# Shaping a nanobody against a GIY-YIG domain protein

The site on this target, a GIY-YIG domain-containing protein from Bradyrhizobium, posed a mixed chemical problem. Hydrophobic side chains on its helices lay beside a loop and strands, with lysines and arginines scattered among them. A binder had to cover nonpolar surface while leaving the charged and polar groups with either water or a partner. All the structures and binding effects described here were computed, and none was measured in a laboratory.

Target sequence: MRGEPKAVKAKFGQLIRSPMVQFPNAGERLDVPRLQGVYIIYDPKGRVAHVGRTVRGKRGLHQRLSNHMQGKSSFVAKALDGKGSVLRGRYKYRFIEIKGNRLRAFLEAFAIGQLCPDHIGDGALLSE

Starting nanobody, 124 residues: QVQLVESGGGLVQAGGSLTLSCVASGRTSSLFSMGWFRQAPGKEREFVAAIILIVDITNYADSVKGRFTISRDDAKNTVYLQMNSLKPEETAVYYCAAERPGYERMEEENADYWGQGTQVTVSS

Predicted complex (target, then binder):
Amino acid sequence: MRGEPKAVKAKFGQLIRSPMVQFPNAGERLDVPRLQGVYIIYDPKGRVAHVGRTVRGKRGLHQRLSNHMQGKSSFVAKALDGKGSVLRGRYKYRFIEIKGNRLRAFLEAFAIGQLCPDHIGDGALLSE
Amino acid sequence: QVQLVESGGGLVQAGGSLTLSCVASGRTSSLFSMGWFRQAPGKEREFVAAIILIVDITNYADSVKGRFTISRDDAKNTVYLQMNSLKPEETAVYYCAAERPGYERMEEENADYWGQGTQVTVSS
């Protein structure tokens, strides 16, 4: 059985291997599950813009990424001047499902340290 | 602050194999990925392969998939490129590159450190 550091590292590998998905264009649906997880947002040049996790929102990843597109996050406020619509058709994301709160928090912290996203701060806390 | 030294280049017949090595020194703990690019005479330098050091996740240019393998020896700060079934068009200077964190994948524009290159010549 893997210890907690091994489990976090294995999940980081799964996150990095997960499909790259473009944010939907205007009028298109955001197609992500309502599950709890960790995600990475990339800008159009492939820079890591943001890493986040879900906490307790009932709609999980769907709610969290929707909040970004609606301008309801510290990430969008600080990185995009509050213009969540800039994400549409230009930015991309990856995610994985992580059911356990503790593992999600550890994976987010590990991924932030490994990827060094442009935005670091209290952005993930808006949905809590 | 990071130096990269390639070795293992040389002359090989078409269909042959060759292994390149790249030894990293200096502040290697700052590196996120290492990889290989190549430049044939008169052509743009192109991506060959890369590896994300912490998780050993690899990616390859389509032209080399199935024939080339990138790997590393963490204890020696060394990355290897095993090249099998070599073709004459793969004659080029092969460069080791390394990248700090911040990008989804290694690209020529994002690489922070470069080796001086090693010549690979594939004769028919």

Numbering runs sequentially along each chain and follows no antibody scheme. In the starting model, binder Phe32 in CDR1 rested on target Gln114 and Leu115. In CDR2, Ile54, Val55 and Ile57 lay along the target helix that includes Lys9 through Arg17. CDR3 residues Pro101 through Glu104 reached across target Leu115 and Cys116, the Gly46 to Val48 loop, and the strand residues Tyr42 and Arg94. This design served as the first lead, and each trial was built on the current lead.

## Trial 1

Introducing Phe32Leu/Tyr103Phe was predicted to lower binding sharply. In the lead, Phe32 covered target Gln114 and Leu115, and Tyr103 leaned on target Arg47. The replacements removed an aromatic ring from one position and a hydroxyl from the other. The variant could not be placed reliably on the target, so there were no new contacts to show which loss mattered. The starting design remained the lead.

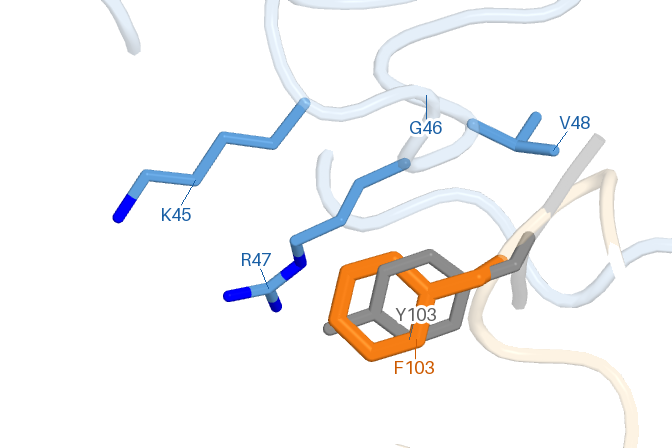
Tyr103Phe is overlaid on the earlier pose near target Gly46 and Arg47, with the old side chain gray, the new one orange and target residues blue. In every panel, a dashed line is a polar contact in that particular model; only those that persist from model to model count as bonds in the text.

## Trial 2

For Ile54Asn/Pro101Ser/Gly102Ile/Glu104Phe, the computed verdict was a large loss. Ile54 had touched target Lys9, Phe12 and Gln114, and Pro101 had sat against target Leu115 and Cys116; both became polar. Gly102, whose backbone hydrogen-bonded to target Val48 and Leu115, acquired a branched side chain, and position 104 lost the charge that paired with target Arg94. Any of these could have hurt. No dependable complex emerged, and the lead stood.

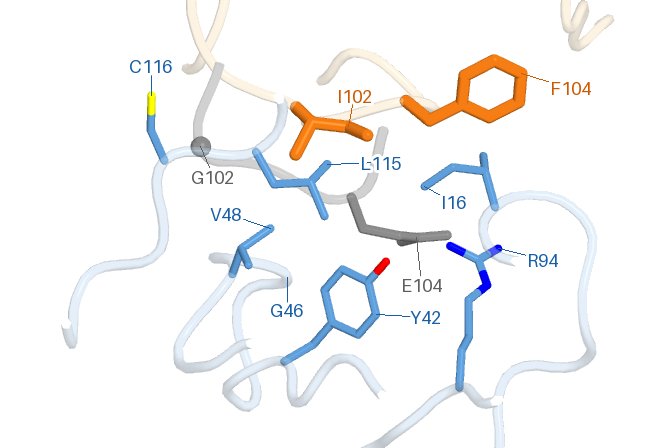
Glu104Phe and Gly102Ile are laid onto the earlier pose among target Tyr42, Val48, Arg94 and Leu115.

## Trial 3

Ile54Val/Glu104Val brought a predicted gain in complex formation. Val54 stopped packing against target Lys9 but kept the backbone hydrogen bond to it, along with the contacts to target Phe12 and Gln114. Glu104 had touched target Met20, Tyr42 and Gly46, hydrogen-bonded to the Gly46 backbone and formed a salt bridge with Arg94. Val104 instead nestled against target Ile16 and Tyr42.

Elsewhere, binder Ile52 picked up target Ile16 and binder Tyr103 picked up target Gly46, while binder Val55 lost target Phe12. Better burial of Ile16 may have outweighed the lost polar bonds, though neither replacement was tested alone. This variant became the current lead.

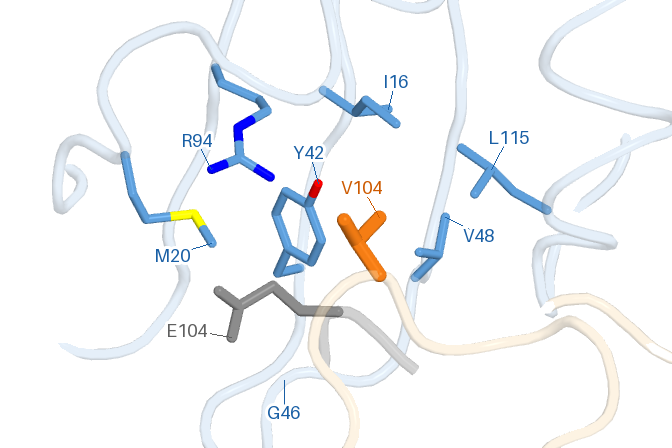
Glu104Val is shown with target Ile16, Met20, Tyr42 and Arg94.

## Trial 4

The short version for Phe32Leu/Val54Pro was much weaker predicted binding. Leucine again replaced the ring over target Gln114 and Leu115. Proline restricts the backbone and has no amide hydrogen, which could have disturbed CDR2 where Val54 hydrogen-bonded to target Lys9 and touched Phe12. The modelled complex was too uncertain to confirm this, and neither replacement was kept.

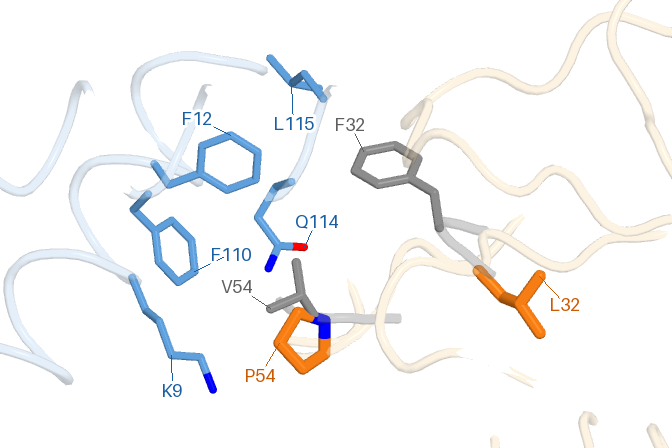
Val54Pro and Phe32Leu are superimposed on the earlier pose beside target Lys9, Phe12, Gln114 and Leu115.

## Trial 5

Relative to the current lead, Pro101Ile/Tyr103Asp was expected to bind far worse. Pro101 had offered a compact, rigid ring to target Leu115 and Cys116, and Tyr103 a broad face to target Gly46 and Arg47. Aspartate might seem a natural partner for arginine, but it covers much less surface, and isoleucine would not constrain the loop as proline did. The variant found no convincing position and was dropped.

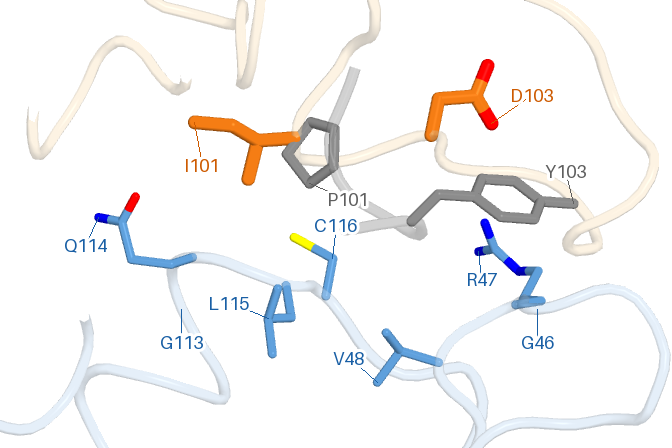
Pro101Ile and Tyr103Asp are overlaid on the earlier pose near target Arg47, Leu115 and Cys116.

## Trial 6

The Ile52Leu/Gly102Val/Tyr103Phe/Val104Leu variant bound far worse in the prediction. Ile52 and Val104 had both touched target Ile16, and leucine changed their branching. Valine added bulk at Gly102, where the two backbones met, and Tyr103 lost its hydroxyl beside the target loop. Crowding was a plausible cause, but there was no trustworthy arrangement in which to check it. The lead was unchanged.

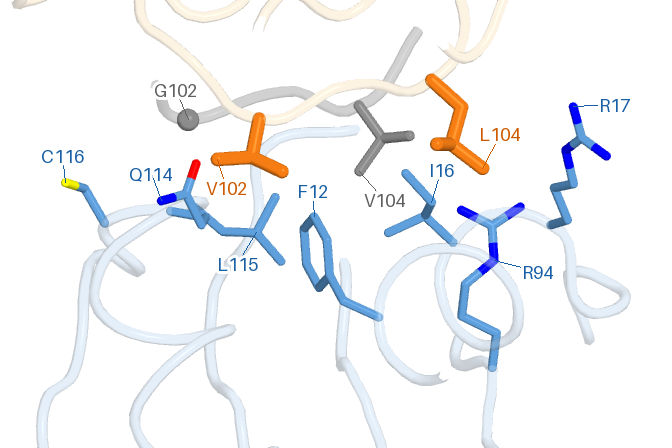
Gly102Val and Val104Leu are placed on the earlier pose with target Ile16, Arg94 and Leu115.

## Trial 7

Introducing Ile57Gln/Tyr103Asp greatly lowered the computed binding. Ile57 had lain across target Gly13, Ile16 and Arg17, where glycine leaves room for a nonpolar group to approach the helix. Glutamine put an amide there, and aspartate again removed the ring from target Gly46 and Arg47. Both may have cost packing, although the variant's placement was unresolved. It was set aside.

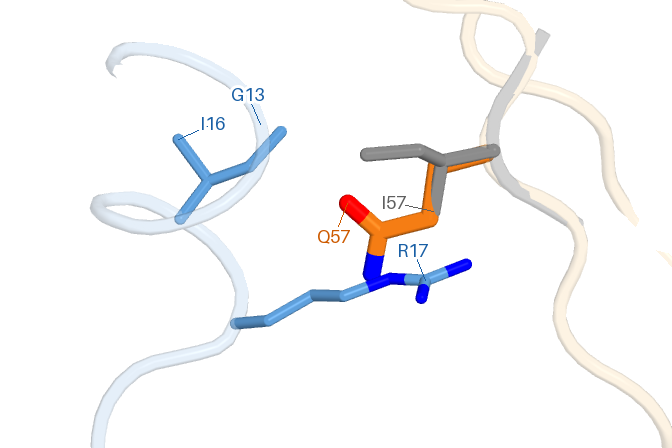
Ile57Gln is laid onto the earlier pose against target Gly13, Ile16 and Arg17.

## Trial 8

On Pro101Ser/Val104Ala, the predicted verdict was a heavy loss. Serine offered less nonpolar surface than proline to target Leu115 and Cys116, and alanine had less reach than valine toward target Ile16 and Tyr42. Thinning both contacts may have left CDR3 poorly anchored. No reliable binding geometry appeared, and the lead from trial 3 stayed.

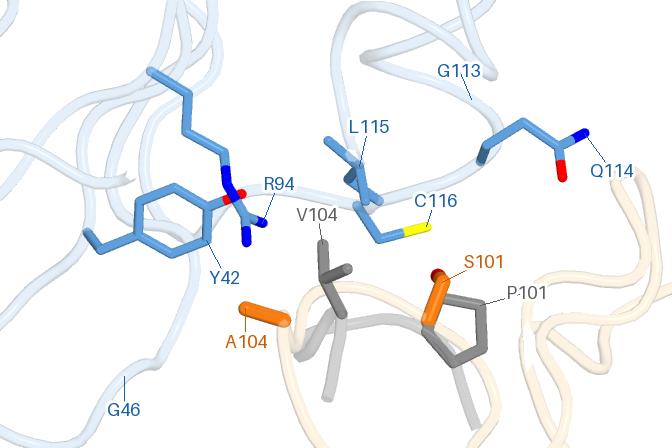
Val104Ala and Pro101Ser are shown with target Tyr42, Leu115 and Cys116.

## Trial 9

For Arg105Glu/Glu107Ser, the modelled consequence was a gain in binding. Neither CDR3 residue had made a lasting contact before. Glu105 now formed a salt bridge with target Arg94, which had lost its acidic partner in trial 3, while Ser107 remained free of the target. Reversing a positive charge near an arginine was the likelier explanation, though a contribution from Ser107 could not be excluded. Both replacements entered the current lead.

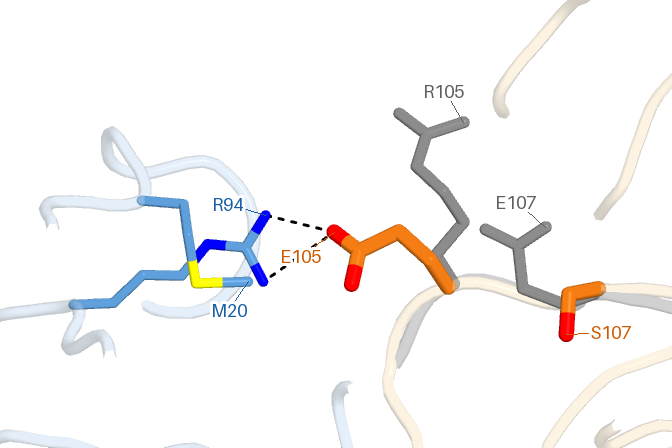
Arg105Glu and Glu107Ser are shown with target Met20 and Arg94.

## Trial 10

In short, Phe32Met/Ile52Leu/Val54Leu/Val55Leu was predicted to bind much worse. Met32 kept target Leu115 but lost Gln114, Leu52 only grazed target Ile16, and Leu54 left target Phe12 and Gln114 for Phe110. Leu55 did engage target Lys9 and Phe12, which valine had merely brushed. In CDR3, however, Pro101 lost target Leu115, and Gly102 lost a backbone hydrogen bond that the current lead made to target Arg47. The reshaped side chains seemed to have shifted how the whole binder sat, and none was retained.

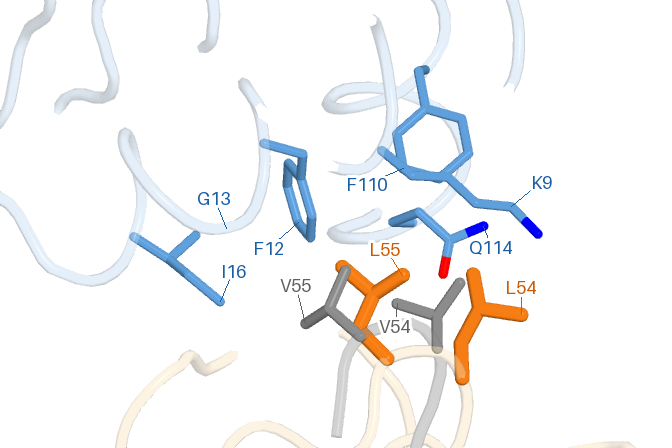
Val55Leu and Val54Leu are shown among target Lys9, Phe12, Phe110 and Gln114.

## Trial 11

Against the current lead, Gly102His/Tyr103Ala had far poorer predicted binding. His102 touched and hydrogen-bonded to target Arg47 and kept the backbone bond to Val48, but lost the one to Leu115. Ala103 only skimmed the target loop that tyrosine had covered. The histidine contacts, and a new one between binder Val55 and target Lys9, apparently did not compensate. The lead held.

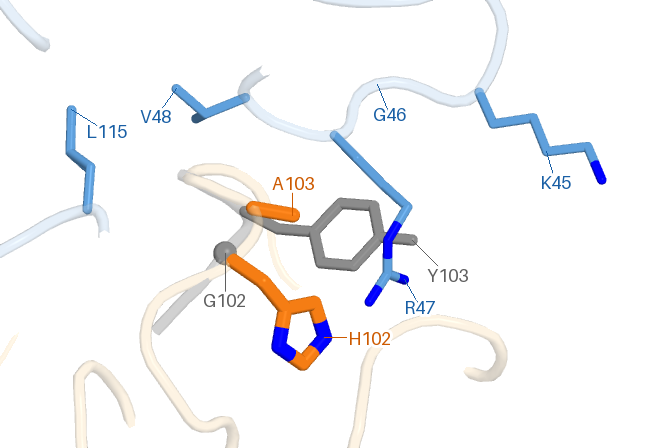
Gly102His and Tyr103Ala are shown beside target Gly46, Arg47, Val48 and Leu115.

## Trial 12

The Glu108Val/Glu109Ser variant was predicted to bind about as well as the current lead. Neither CDR3 position engaged the target steadily before or after, which probably explained why removing two negative charges mattered so little, even near a site rich in basic residues. The replacements were not carried forward.

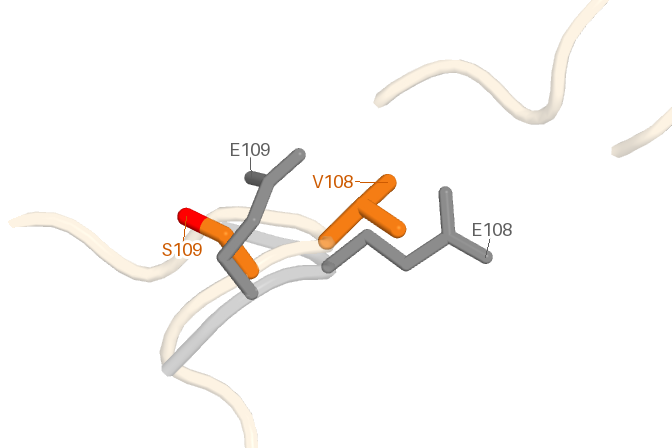
Glu108Val and Glu109Ser are shown with no target residue near enough to draw.

## Trial 13

Introducing Phe32Leu/Val55Thr/Ile57Trp/Gly102Tyr was expected to weaken binding severely. Large rings replaced Ile57, which had rested on the helix at target Gly13, and Gly102, which had bonded to target Arg47, Val48 and Leu115. Phe32 lost its ring, and the lightly engaged Val55 became more polar. Excess bulk was a reasonable suspicion, but the model settled on no credible complex. The variant was discarded.

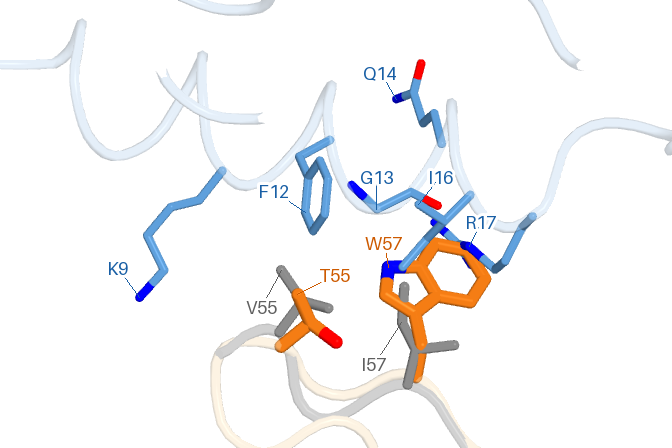
Ile57Trp and Val55Thr are overlaid on the earlier pose along target Lys9, Phe12, Gly13, Ile16 and Arg17.

## Trial 14

For Ile52Val/Ile57Val/Glu99Ala/Arg100Lys, the computed verdict was a gain. Val52 still touched target Ile16, and Val57 still covered target Gly13, Ile16 and Arg17. The unchanged binder Val55 now settled against target Lys9, Phe12 and Gly13, although Gly102 gave up its hydrogen bond to target Arg47.

Trimming two isoleucines while keeping their beta branching may have let CDR2 sit closer to the helix. Positions 99 and 100 in CDR3 made no persistent contact in either form, but could have acted indirectly. All four replacements passed into the current lead.

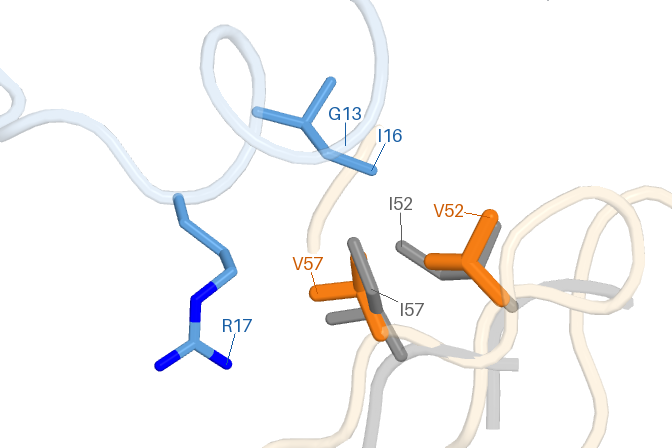
Ile57Val and Ile52Val are shown against target Gly13, Ile16 and Arg17.

## Trial 15

Val57Ala/Tyr103Gly brought a large predicted loss in complex formation. Ala57 lost target Gly13 and scarcely reached Ile16 and Arg17, and binder Val55 also slipped off Gly13. Gly103 had no side chain to lay over target Gly46 and Arg47. Alanine may have been too small for position 57, but its effect could not be separated from the missing tyrosine. The lead was retained.

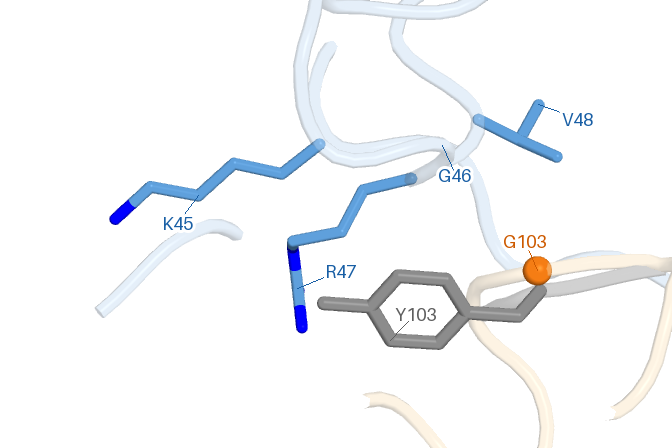
Tyr103Gly is shown beside target Lys45, Gly46, Arg47 and Val48.

## Trial 16

The short version for Val57Leu/Thr58His/Tyr103His/Glu105Ser was much worse predicted binding. Leu57 kept target Ile16 and Arg17 but lost Gly13, and binder Val55 came away from target Lys9 and Phe12. Ser105 could not maintain the salt bridge to target Arg94. His103 preserved the contacts with target Gly46 and Arg47, and position 58 in CDR2 had no stable contact either way. The visible damage thus lay in helix packing and charge pairing, and the lead stayed as it was.

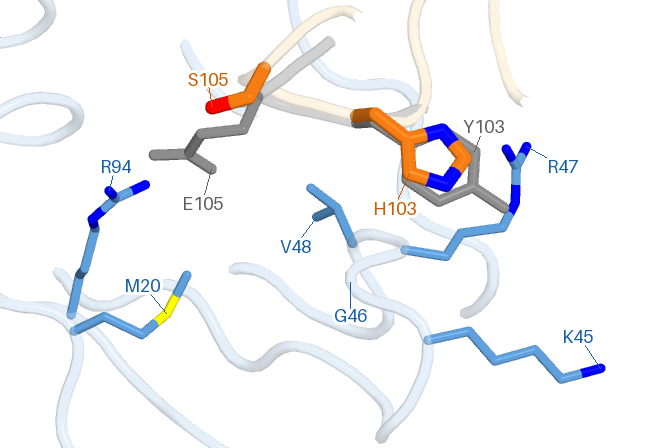
Tyr103His and Glu105Ser are shown with target Gly46, Arg47 and Arg94.

## The resulting design

The best design came from trial 14 and carried Ile52Val/Ile54Val/Ile57Val/Glu99Ala/Arg100Lys/Glu104Val/Arg105Glu/Glu107Ser. It was predicted to bind far better than the start, with a confidently modelled interface.

Final sequence: QVQLVESGGGLVQAGGSLTLSCVASGRTSSLFSMGWFRQAPGKEREFVAAIVLVVDVTNYADSVKGRFTISRDDAKNTVYLQMNSLKPEETAVYYCAAAKPGYVEMSEENADYWGQGTQVTVSS

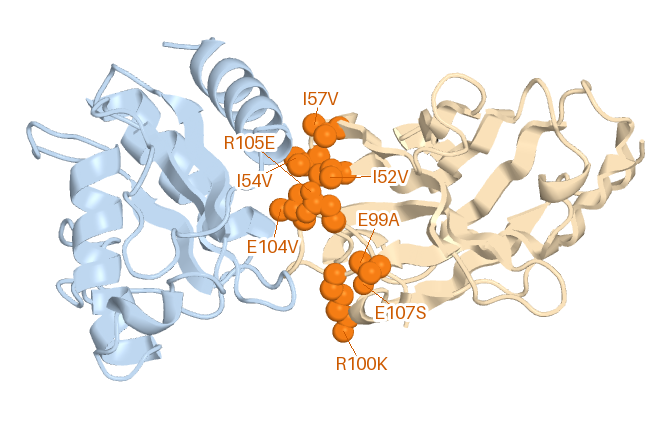
The whole final complex is shown with the target pale blue, the binder pale orange and the side chains that differ from the start as orange spheres.

## What this target wants from a binder

Every trial changed several residues, so the preferences at single positions are inferences. Along the target helix from Lys9 to Arg17, the predictions favored compact, beta-branched hydrophobic side chains: valines at binder positions 52, 54, 55 and 57, with Val104 spanning target Ile16 and Tyr42. Around target Leu115 they favored keeping the binder's aromatic Phe32 and rigid Pro101. The rest of the CDR3 contact surface did best with Gly102 bonded to the backbone of target Val48 and Leu115, Tyr103 over target Gly46 and Arg47, and an acidic residue at 105 facing target Arg94.

The predictions argued against adding a side chain at binder position 102, replacing Phe32, Pro101 or Tyr103, and putting leucine, alanine, large rings or polar groups at the valine positions where they were tried. Charge appeared useful where it had a specific partner, while binder positions 108 and 109, which had none, tolerated its removal.